Substitutions in a minibinder directed at a Natrialbaceae polyketide cyclase / dehydrase and lipid transport protein

A loop tryptophan, followed by a helix bearing both nonpolar and charged side chains, marked the site on the target, a polyketide cyclase / dehydrase and lipid transport protein from Natrialbaceae. The binder was a 63-residue helical minibinder. Nothing here was measured; all structures and outcomes were computed.

Target sequence: MREIELSYTVEPPAEQLRERLTPRSILEYADVYEVRACEPTDDGAEATVAIDGSEMTVQFSALEDGYEYRFVDGEMFAERYSRLTVEDGEETRVTATARYTFDSIWSFVLDRLGAKTVRRELELTITNLLEDVKRAEANDPPREE

Starting binder sequence: FLITIPQLRNLYAQRANLYRYKRAVMALADMSGEDRAEAEAELRNLEGIMRFASDYIEAIKAQ

Modelled complex:
């Protein structure tokens, strides 16, 4: 079992980031997933995604400042738990975490080989969120003219 | 110790999953030349293990 944490101080206000965070958008920002279904649940959502035809179920729970989510019923990860949160303050802070294993038997080998890849996925998620916010500001600003 | 066909299939499948995941992320991520070379070496390592498992299964079946 390995853990990854990324944290960034960013320019857009937290409200602009949070309004774009949904279970579906989080998976779309990660960019590697084909989102096949995403249905609301009592405390979040349940999605079906695929990478190269390998399906996984992702269970989301809403947090005050973002989402936590688990990958279940798939072959890609034996276990994966992630969080994506946006905190207010003098500066906006975006934090992404993952705790994962690719296999319970071969975990020492596979989890180590996958560590940078999981980190890169989280980086893609945050980068694409930020680019989407900046693009929206440039094209349809919430700001005064 | 002897390795069984089910054990070889499991070895293959787990590496294949990680291989596909890594390839998918690498196609999208912005990576330095050094980082890309390291990731490509890791993919070759996974592919080598997968090929070993596949070849061994075929050798057993040919008996």
């Amino acid at each position: 079992m390995r853990e990854i944490e990324l944290s960034y101080t960013v320019e857009p206000p937290a409200e602009q980031l949070r309004e774009r965070l949904t279970p579906r958008s989080i998976l779309e920002y990660a960019d590697v997933y084909e989102v096949r279904a995403c249905e609301p649940t009592d405390d979040g959502a349940e999605a079906t995604v695929a990478i190269d035809g390998s399906e996984m179920t992702v269970q989301f729970s809403a947090l005050e400042d973002g989402y936590e989510y688990r990958f279940v019923d798939g072959e890609m990860f034996a276990e994966r738990y992630s969080r994506l949160t946006v905190e207010d303050g003098e500066e906006t802070r975006v934090t992404a975490t993952a705790r994962y294993t690719f296999d319970s038997i071969w975990s020492f080998v596979l989890d180590r080989l996958g560590a940078k890849t999981v980190r890169r996925e989280l980086e893609l998620t945050i980068t694409n969120l930020l680019e989407d916010v900046k693009r929206a500001e440039a094209n349809d600003p919430p700001r005064e003219e | 110790f002897l390795i069984t066909i089910p054990q070889l299939r499991n070895l293959y499948a787990q590496r294949a999953n990680l291989y596909r995941y890594k390839r998918a992320v690498m196609a999208l991520a912005d990576m330095s030349g050094e980082d890309r070379a390291e990731a490509e070496a890791e993919l070759r390592n996974l592919e080598g293990i997968m090929r070993f498992a596949s070849d061994y299964i075929e050798a057993i079946k040919a008996q």

In the starting model, binder helix 1 ran from target Trp106, past Met76 and Thr117, to Asp31 and Val32, while helix 2 reached target Lys116. Each step was built on and compared with the reference, the best design up to that point, initially the starting binder.

Step 1. With R20E installed, the binder was predicted to be far inferior. Arg20, in helix 1, had rested against target Asp52, whereas the variant could not be placed reliably on the target. Replacing a positive side chain with a carboxylate beside an aspartate probably turned attraction into repulsion. Arg20 was retained.

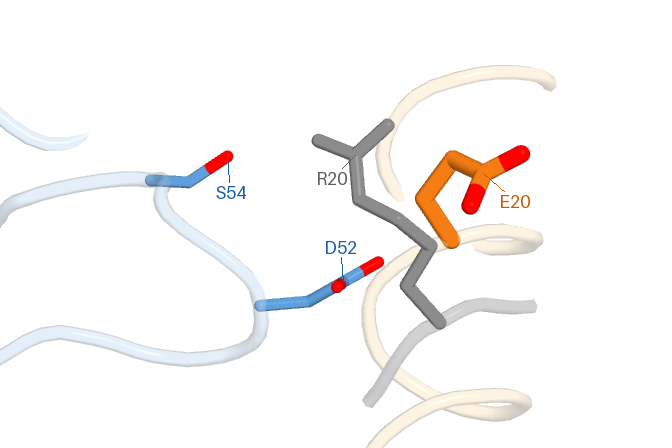
R20E beside target Asp52 and Ser54, with the old side chain gray, the new one orange and target residues blue. The close-ups each come from a single predicted structure, whose polar contacts are dashed; only those that persist from model to model count as bonds in the text.

Step 2. When Q14F+E38Q was introduced, predicted binding weakened greatly. Gln14, in helix 1, had contacted target Asp103, and Glu38, in helix 2, had formed a salt bridge with target Lys116. No dependable complex emerged. Either the bulky ring or the lost charge could have been responsible, and neither substitution was kept.

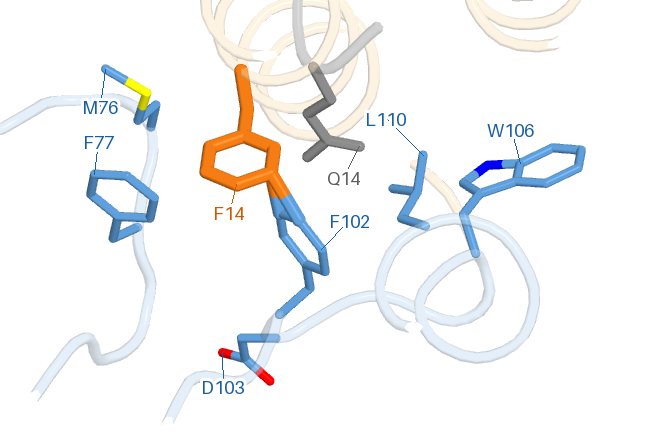
Q14F among target Met76, Phe77, Phe102, Asp103, Trp106 and Leu110.

Step 3. Following R15H+D35N, the target was expected to be bound far worse than by the reference. Arg15, in helix 1, had lain against target Leu110, and Asp35, in helix 2, had only grazed target Arg120. Both substitutions removed a charge, but the variant's placement was uncertain and their effects could not be separated. Both were discarded.

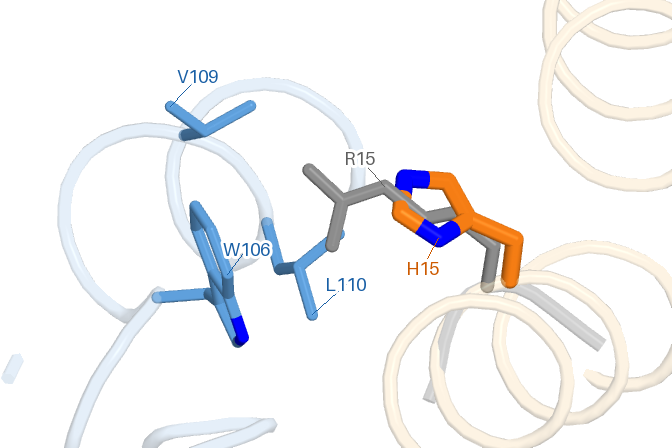
R15H overlaid on the earlier design's pose, with target Trp106, Val109 and Leu110.

Step 4. The K22R substitution sharply reduced predicted affinity. Lys22, in helix 1, had hydrogen bonded to target Thr117 and the backbone of target Leu113. Arginine preserved the charge yet gave no trustworthy binding mode, suggesting that its longer, broader side chain fitted poorly where the compact amine had sat. Lys22 stayed.

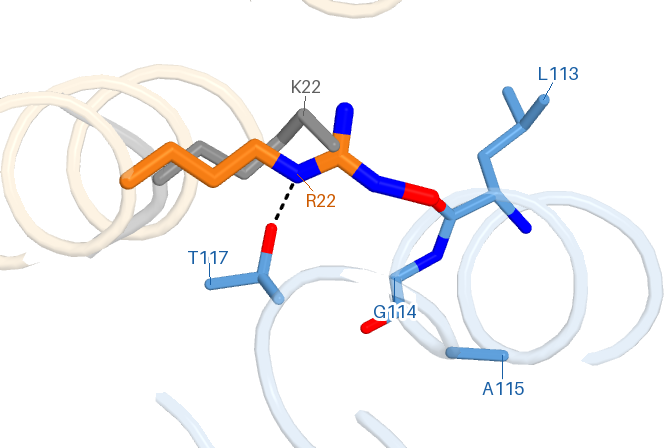
K22R with target Leu113, Gly114, Ala115 and Thr117.

Step 5. With N10K+N17G installed in helix 1, the binder was predicted to be far superior. Asn10 had only brushed target Trp106, whereas Lys10 hydrogen bonded to the backbone of target Asp103. Asn17 had bonded to the backbone of target Glu75 and leaned on Met76, which Gly17 scarcely reached. Binder Gln7 and Leu11 gained contact with target Ile105, and Leu11 replaced Arg15 and Leu18 against target Leu110. The reach of lysine, the room left by glycine, or both may have let the helix settle differently. The pair entered the reference together.

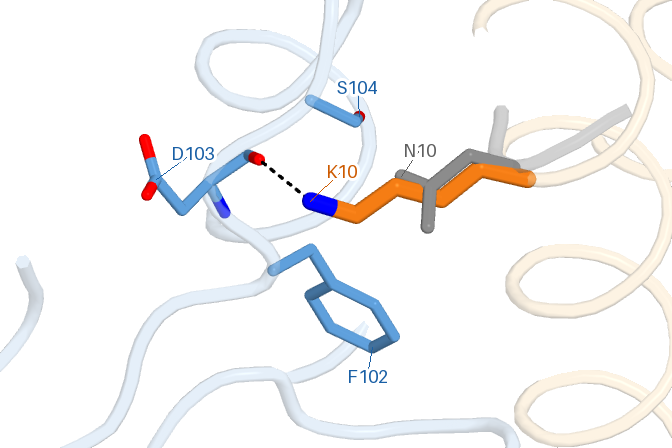
N10K with target Phe102, Asp103 and Ser104, the old binder overlaid on the new pose.

Step 6. When I3Y was introduced, modelled binding weakened. Ile3, in the binder's N-terminal loop, had packed against target Ile105, but Tyr3 found no lasting partner. Binder Gln7 and Leu11 also left Ile105, and Lys10 lost its hydrogen bond, while Arg15 returned to target Leu110. In this background, the larger ring apparently unsettled that end of the interface. The reference was unchanged.

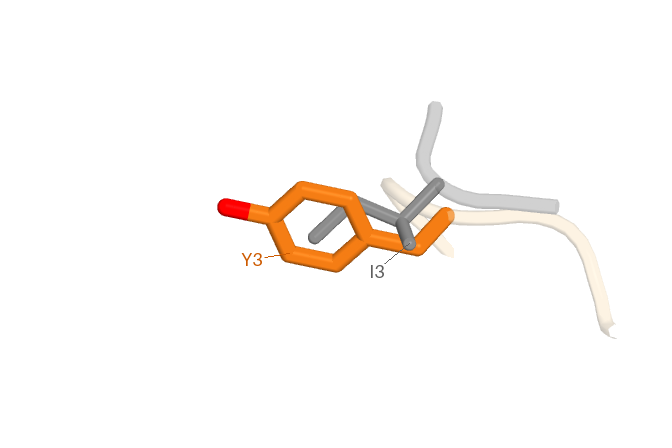
I3Y with the old binder overlaid on the new pose and no target residue near enough to draw.

Step 7. Following E42M, the target was predicted to be bound far worse than by the reference. Glu42, in helix 2, had lain against target Leu113. Methionine might seem a natural partner for leucine, but no reliable complex was obtained, a result the earlier contact did not explain. Glu42 was kept.

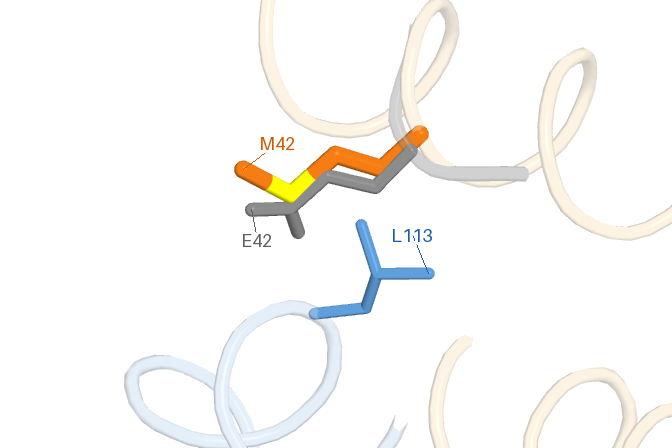
E42M beside target Leu113.

Step 8. The Q7E substitution reduced computed affinity. Gln7, early in helix 1, had rested on target Ile105, whereas Glu7 made no persistent contact. Binder Lys10 lost its hydrogen bond, and Leu11 parted from target Ile105 and Leu110. A carboxylate is costlier to remove from water than an amide, which probably disfavored it beside isoleucine. It was not adopted.

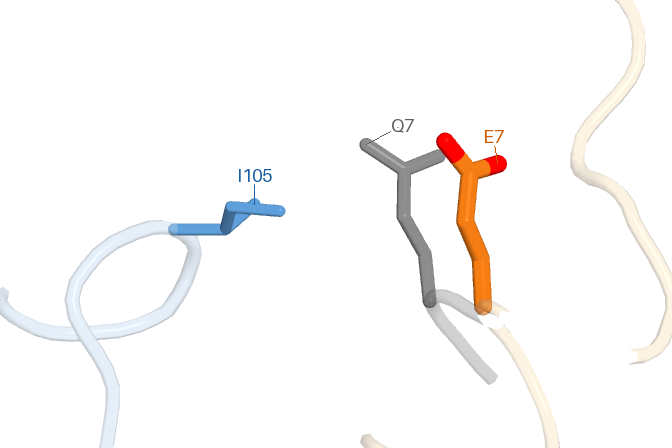
Q7E beside target Ile105.

Step 9. With E42K installed, the binder was expected to be far inferior. The contact of Glu42 with target Leu113 gave way to an ill-defined complex. Because neutral methionine had also fared badly, the negative charge itself may have mattered, perhaps by complementing nearby target Lys116. Glutamate again remained.

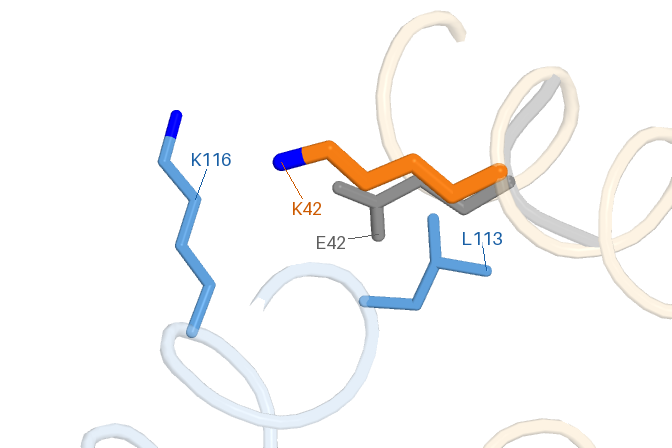
E42K overlaid on the earlier design's pose, with target Leu113 and Lys116.

Step 10. When Y21F was introduced, predicted binding fell steeply. Tyr21, in helix 1, had nestled among target Ile51, Met76, Phe77 and Thr117 while hydrogen bonding to target Arg80 and Glu121. Phenylalanine lacked only the hydroxyl, yet the variant had no convincing placement, implying that this partly polar pocket needed the hydrogen bonds. Tyr21 was retained.

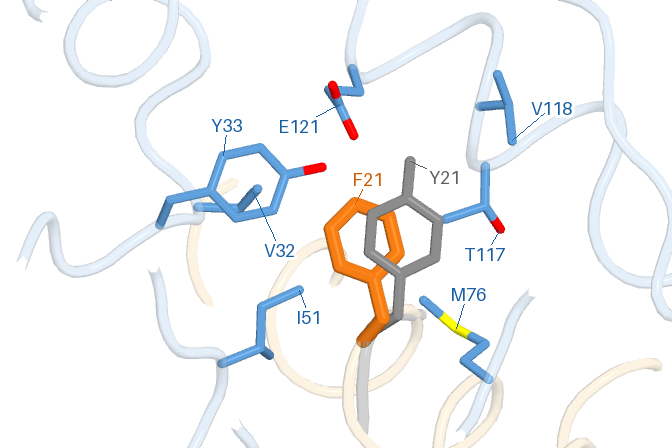
Y21F overlaid on the earlier design's pose, with target Val32, Tyr33, Ile51, Met76, Thr117, Val118 and Glu121.

Step 11. Following L18F, the target was modelled as far less well bound than by the reference. In helix 1, Phe18 kept the leucine's contacts with target Met76, Phe102 and Gly114 but exchanged Leu113 for Thr117. Binder Lys10 traded its backbone hydrogen bond for a salt bridge with target Asp103, and Gln7 and Leu11 lost target Ile105. The larger ring probably displaced the helix, and it was not carried forward.

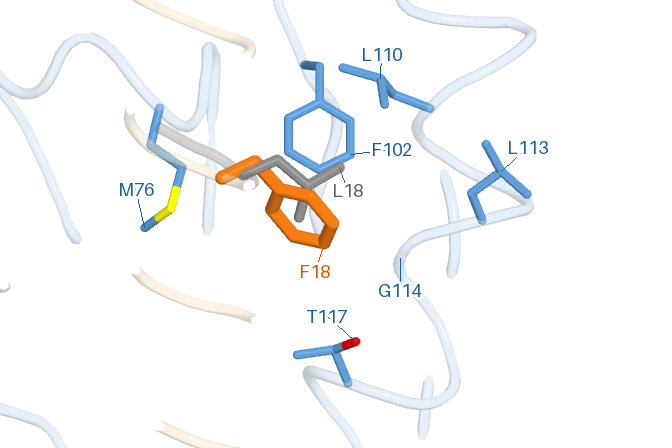
L18F among target Met76, Phe102, Leu110, Leu113, Gly114 and Thr117.

Step 12. The L28A substitution greatly reduced predicted affinity. Leu28, at the end of helix 1, had covered target Asp31 and Val32, whereas alanine reached only Asp31. At the helix's other end, Gln7 and Leu11 left target Ile105 and the Lys10 hydrogen bond disappeared. Nonpolar packing on Val32 may therefore have steadied the whole helix. Leu28 stayed.

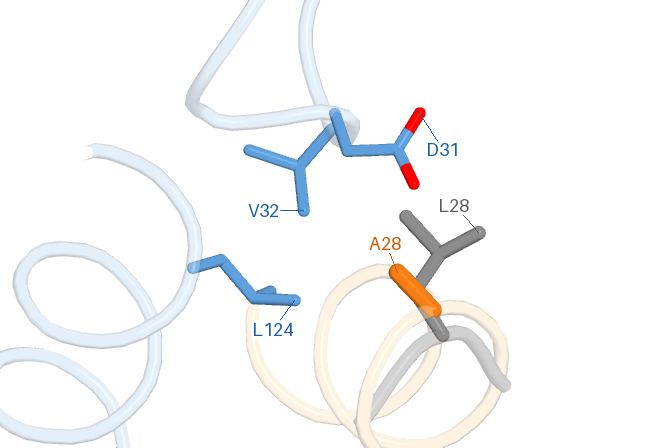
L28A with target Asp31, Val32 and Leu124.

Step 13. With I49L installed, the binder was computed to be inferior. Ile49, in helix 2, had pressed against target Trp106, while Leu49 merely skimmed target Val109 and Leu113. Binder Gln7, Lys10 and Leu11 also lost contacts. Since the side chains are isomers, shape probably mattered more than hydrophobicity beside the tryptophan. Ile49 was kept.

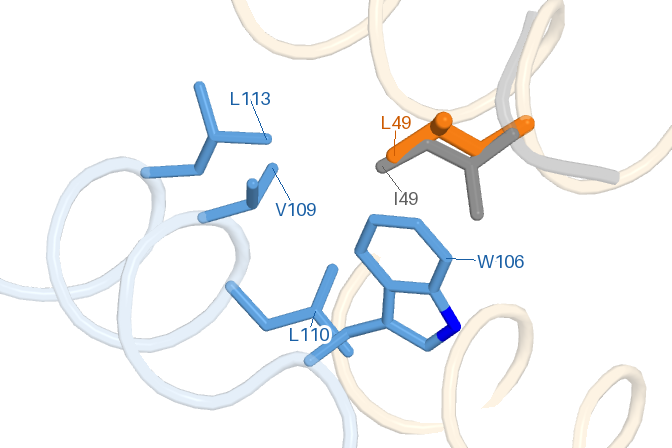
I49L with target Trp106, Val109, Leu110 and Leu113.

Step 14. When E38R was introduced, predicted binding weakened severely. Glu38 had packed and formed a salt bridge with target Lys116, and the variant could not be positioned with confidence. Arginine presumably set like charges against each other. Step 2 had also removed this carboxylate, though not in isolation. The reference stood.

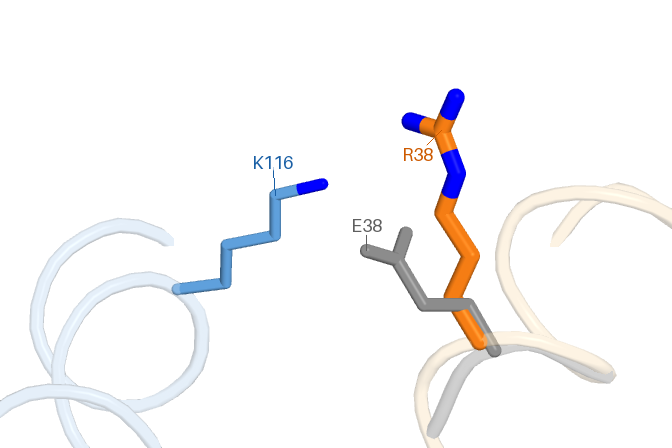
E38R overlaid on the earlier design's pose, with target Lys116.

Step 15. Following R15A, the target was expected to be bound better than by the reference. Arg15 had no stable target partner in this background; Ala15 lightly touched target Leu110, and binder Leu18 lost contact with target Met76. These contacts did not account for the gain. A small, helix-favoring residue may have suited the nonpolar surroundings better than a long, charged one. The variant became the reference.

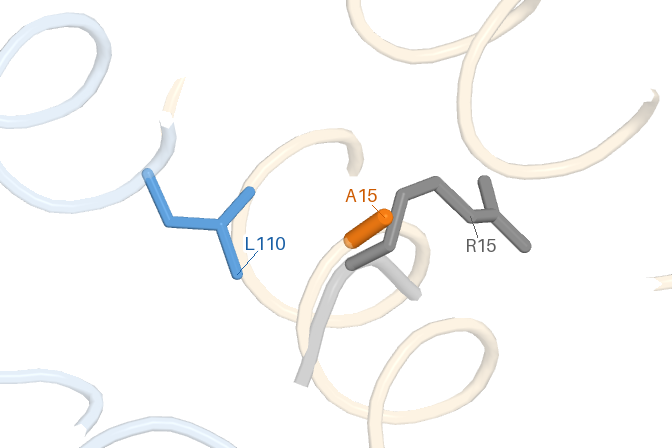
R15A beside target Leu110.

Step 16. The I3Y substitution, now made alongside Ala15, enhanced predicted affinity. Tyr3 preserved the isoleucine's packing on target Ile105 and added a hydrogen bond to target Trp106, while binder Leu18 regained target Met76. Only position 15 distinguished this variant from that of step 6, so removing the arginine may have allowed a seating in which tyrosine could engage the target loop. Tyr3 joined the reference.

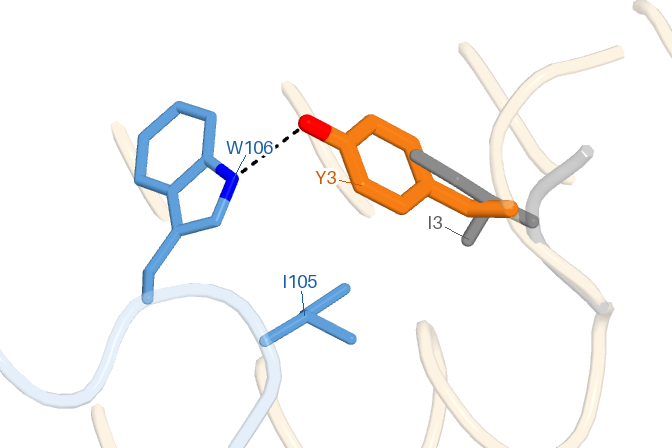
I3Y with target Ile105 and Trp106.

Step 17. With M31Y installed, the binder was predicted to be about equivalent. In the loop between the binder's helices, Tyr31 lay against target Arg120 as methionine had. Binder Ala29 gained contact with target Leu124, and the backbone of binder Asp30 hydrogen bonded to Arg120, without evident benefit. Either side chain seemed able to cover the arginine, and Met31 remained.

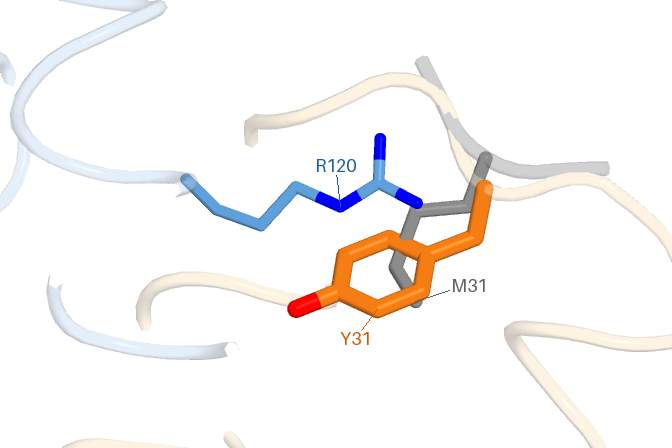
M31Y beside target Arg120.

The best design was that of step 16, which carried I3Y+N10K+R15A+N17G. It was predicted to bind far better than the starting binder, through a confidently modelled interface.

Final binder sequence: FLYTIPQLRKLYAQAAGLYRYKRAVMALADMSGEDRAEAEAELRNLEGIMRFASDYIEAIKAQ

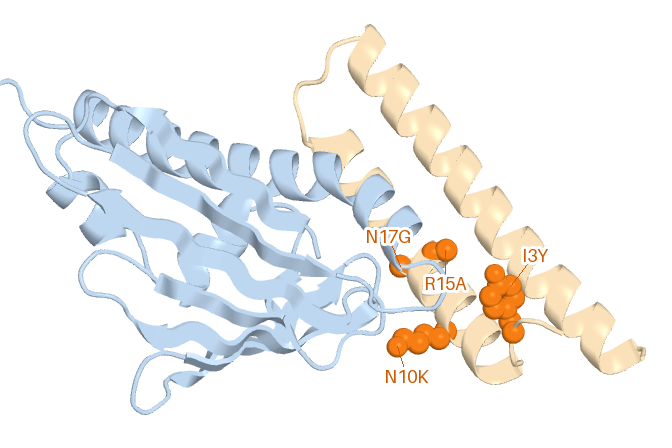
The final complex, with the target pale blue, the binder pale orange and side chains differing from the start shown as orange spheres.

Overall, the predictions favored a closely fitted helix 1. Its center called for Tyr21, with a hydroxyl for target Arg80 and Glu121; Lys22, for target Leu113 and Thr117; and Arg20, beside target Asp52. Leucine was preferred at binder positions 18 and 28, against target Phe102 and Val32, respectively. Lys10 and Gly17 were favored as a pair, as was alanine at position 15, while tyrosine at position 3 helped only with that alanine present. Binder Leu11 and Val25 added nonpolar packing, and Gln14 hydrogen bonded to target Met76, Phe102 and Ser104, although none was varied alone.

On helix 2, the predictions favored glutamates at positions 38 and 42, by target Lys116 and Leu113, and isoleucine at position 49, against target Trp106. Loop position 31 accepted methionine or tyrosine. The models argued against reversing the charge at binder positions 20, 38 or 42, placing an acid at position 7, enlarging Leu18 or shortening Leu28. Even the seemingly conservative K22R, Y21F and I49L lowered predicted binding, suggesting that this target required specific shapes and hydrogen-bonding groups as well as the appropriate class of side chain.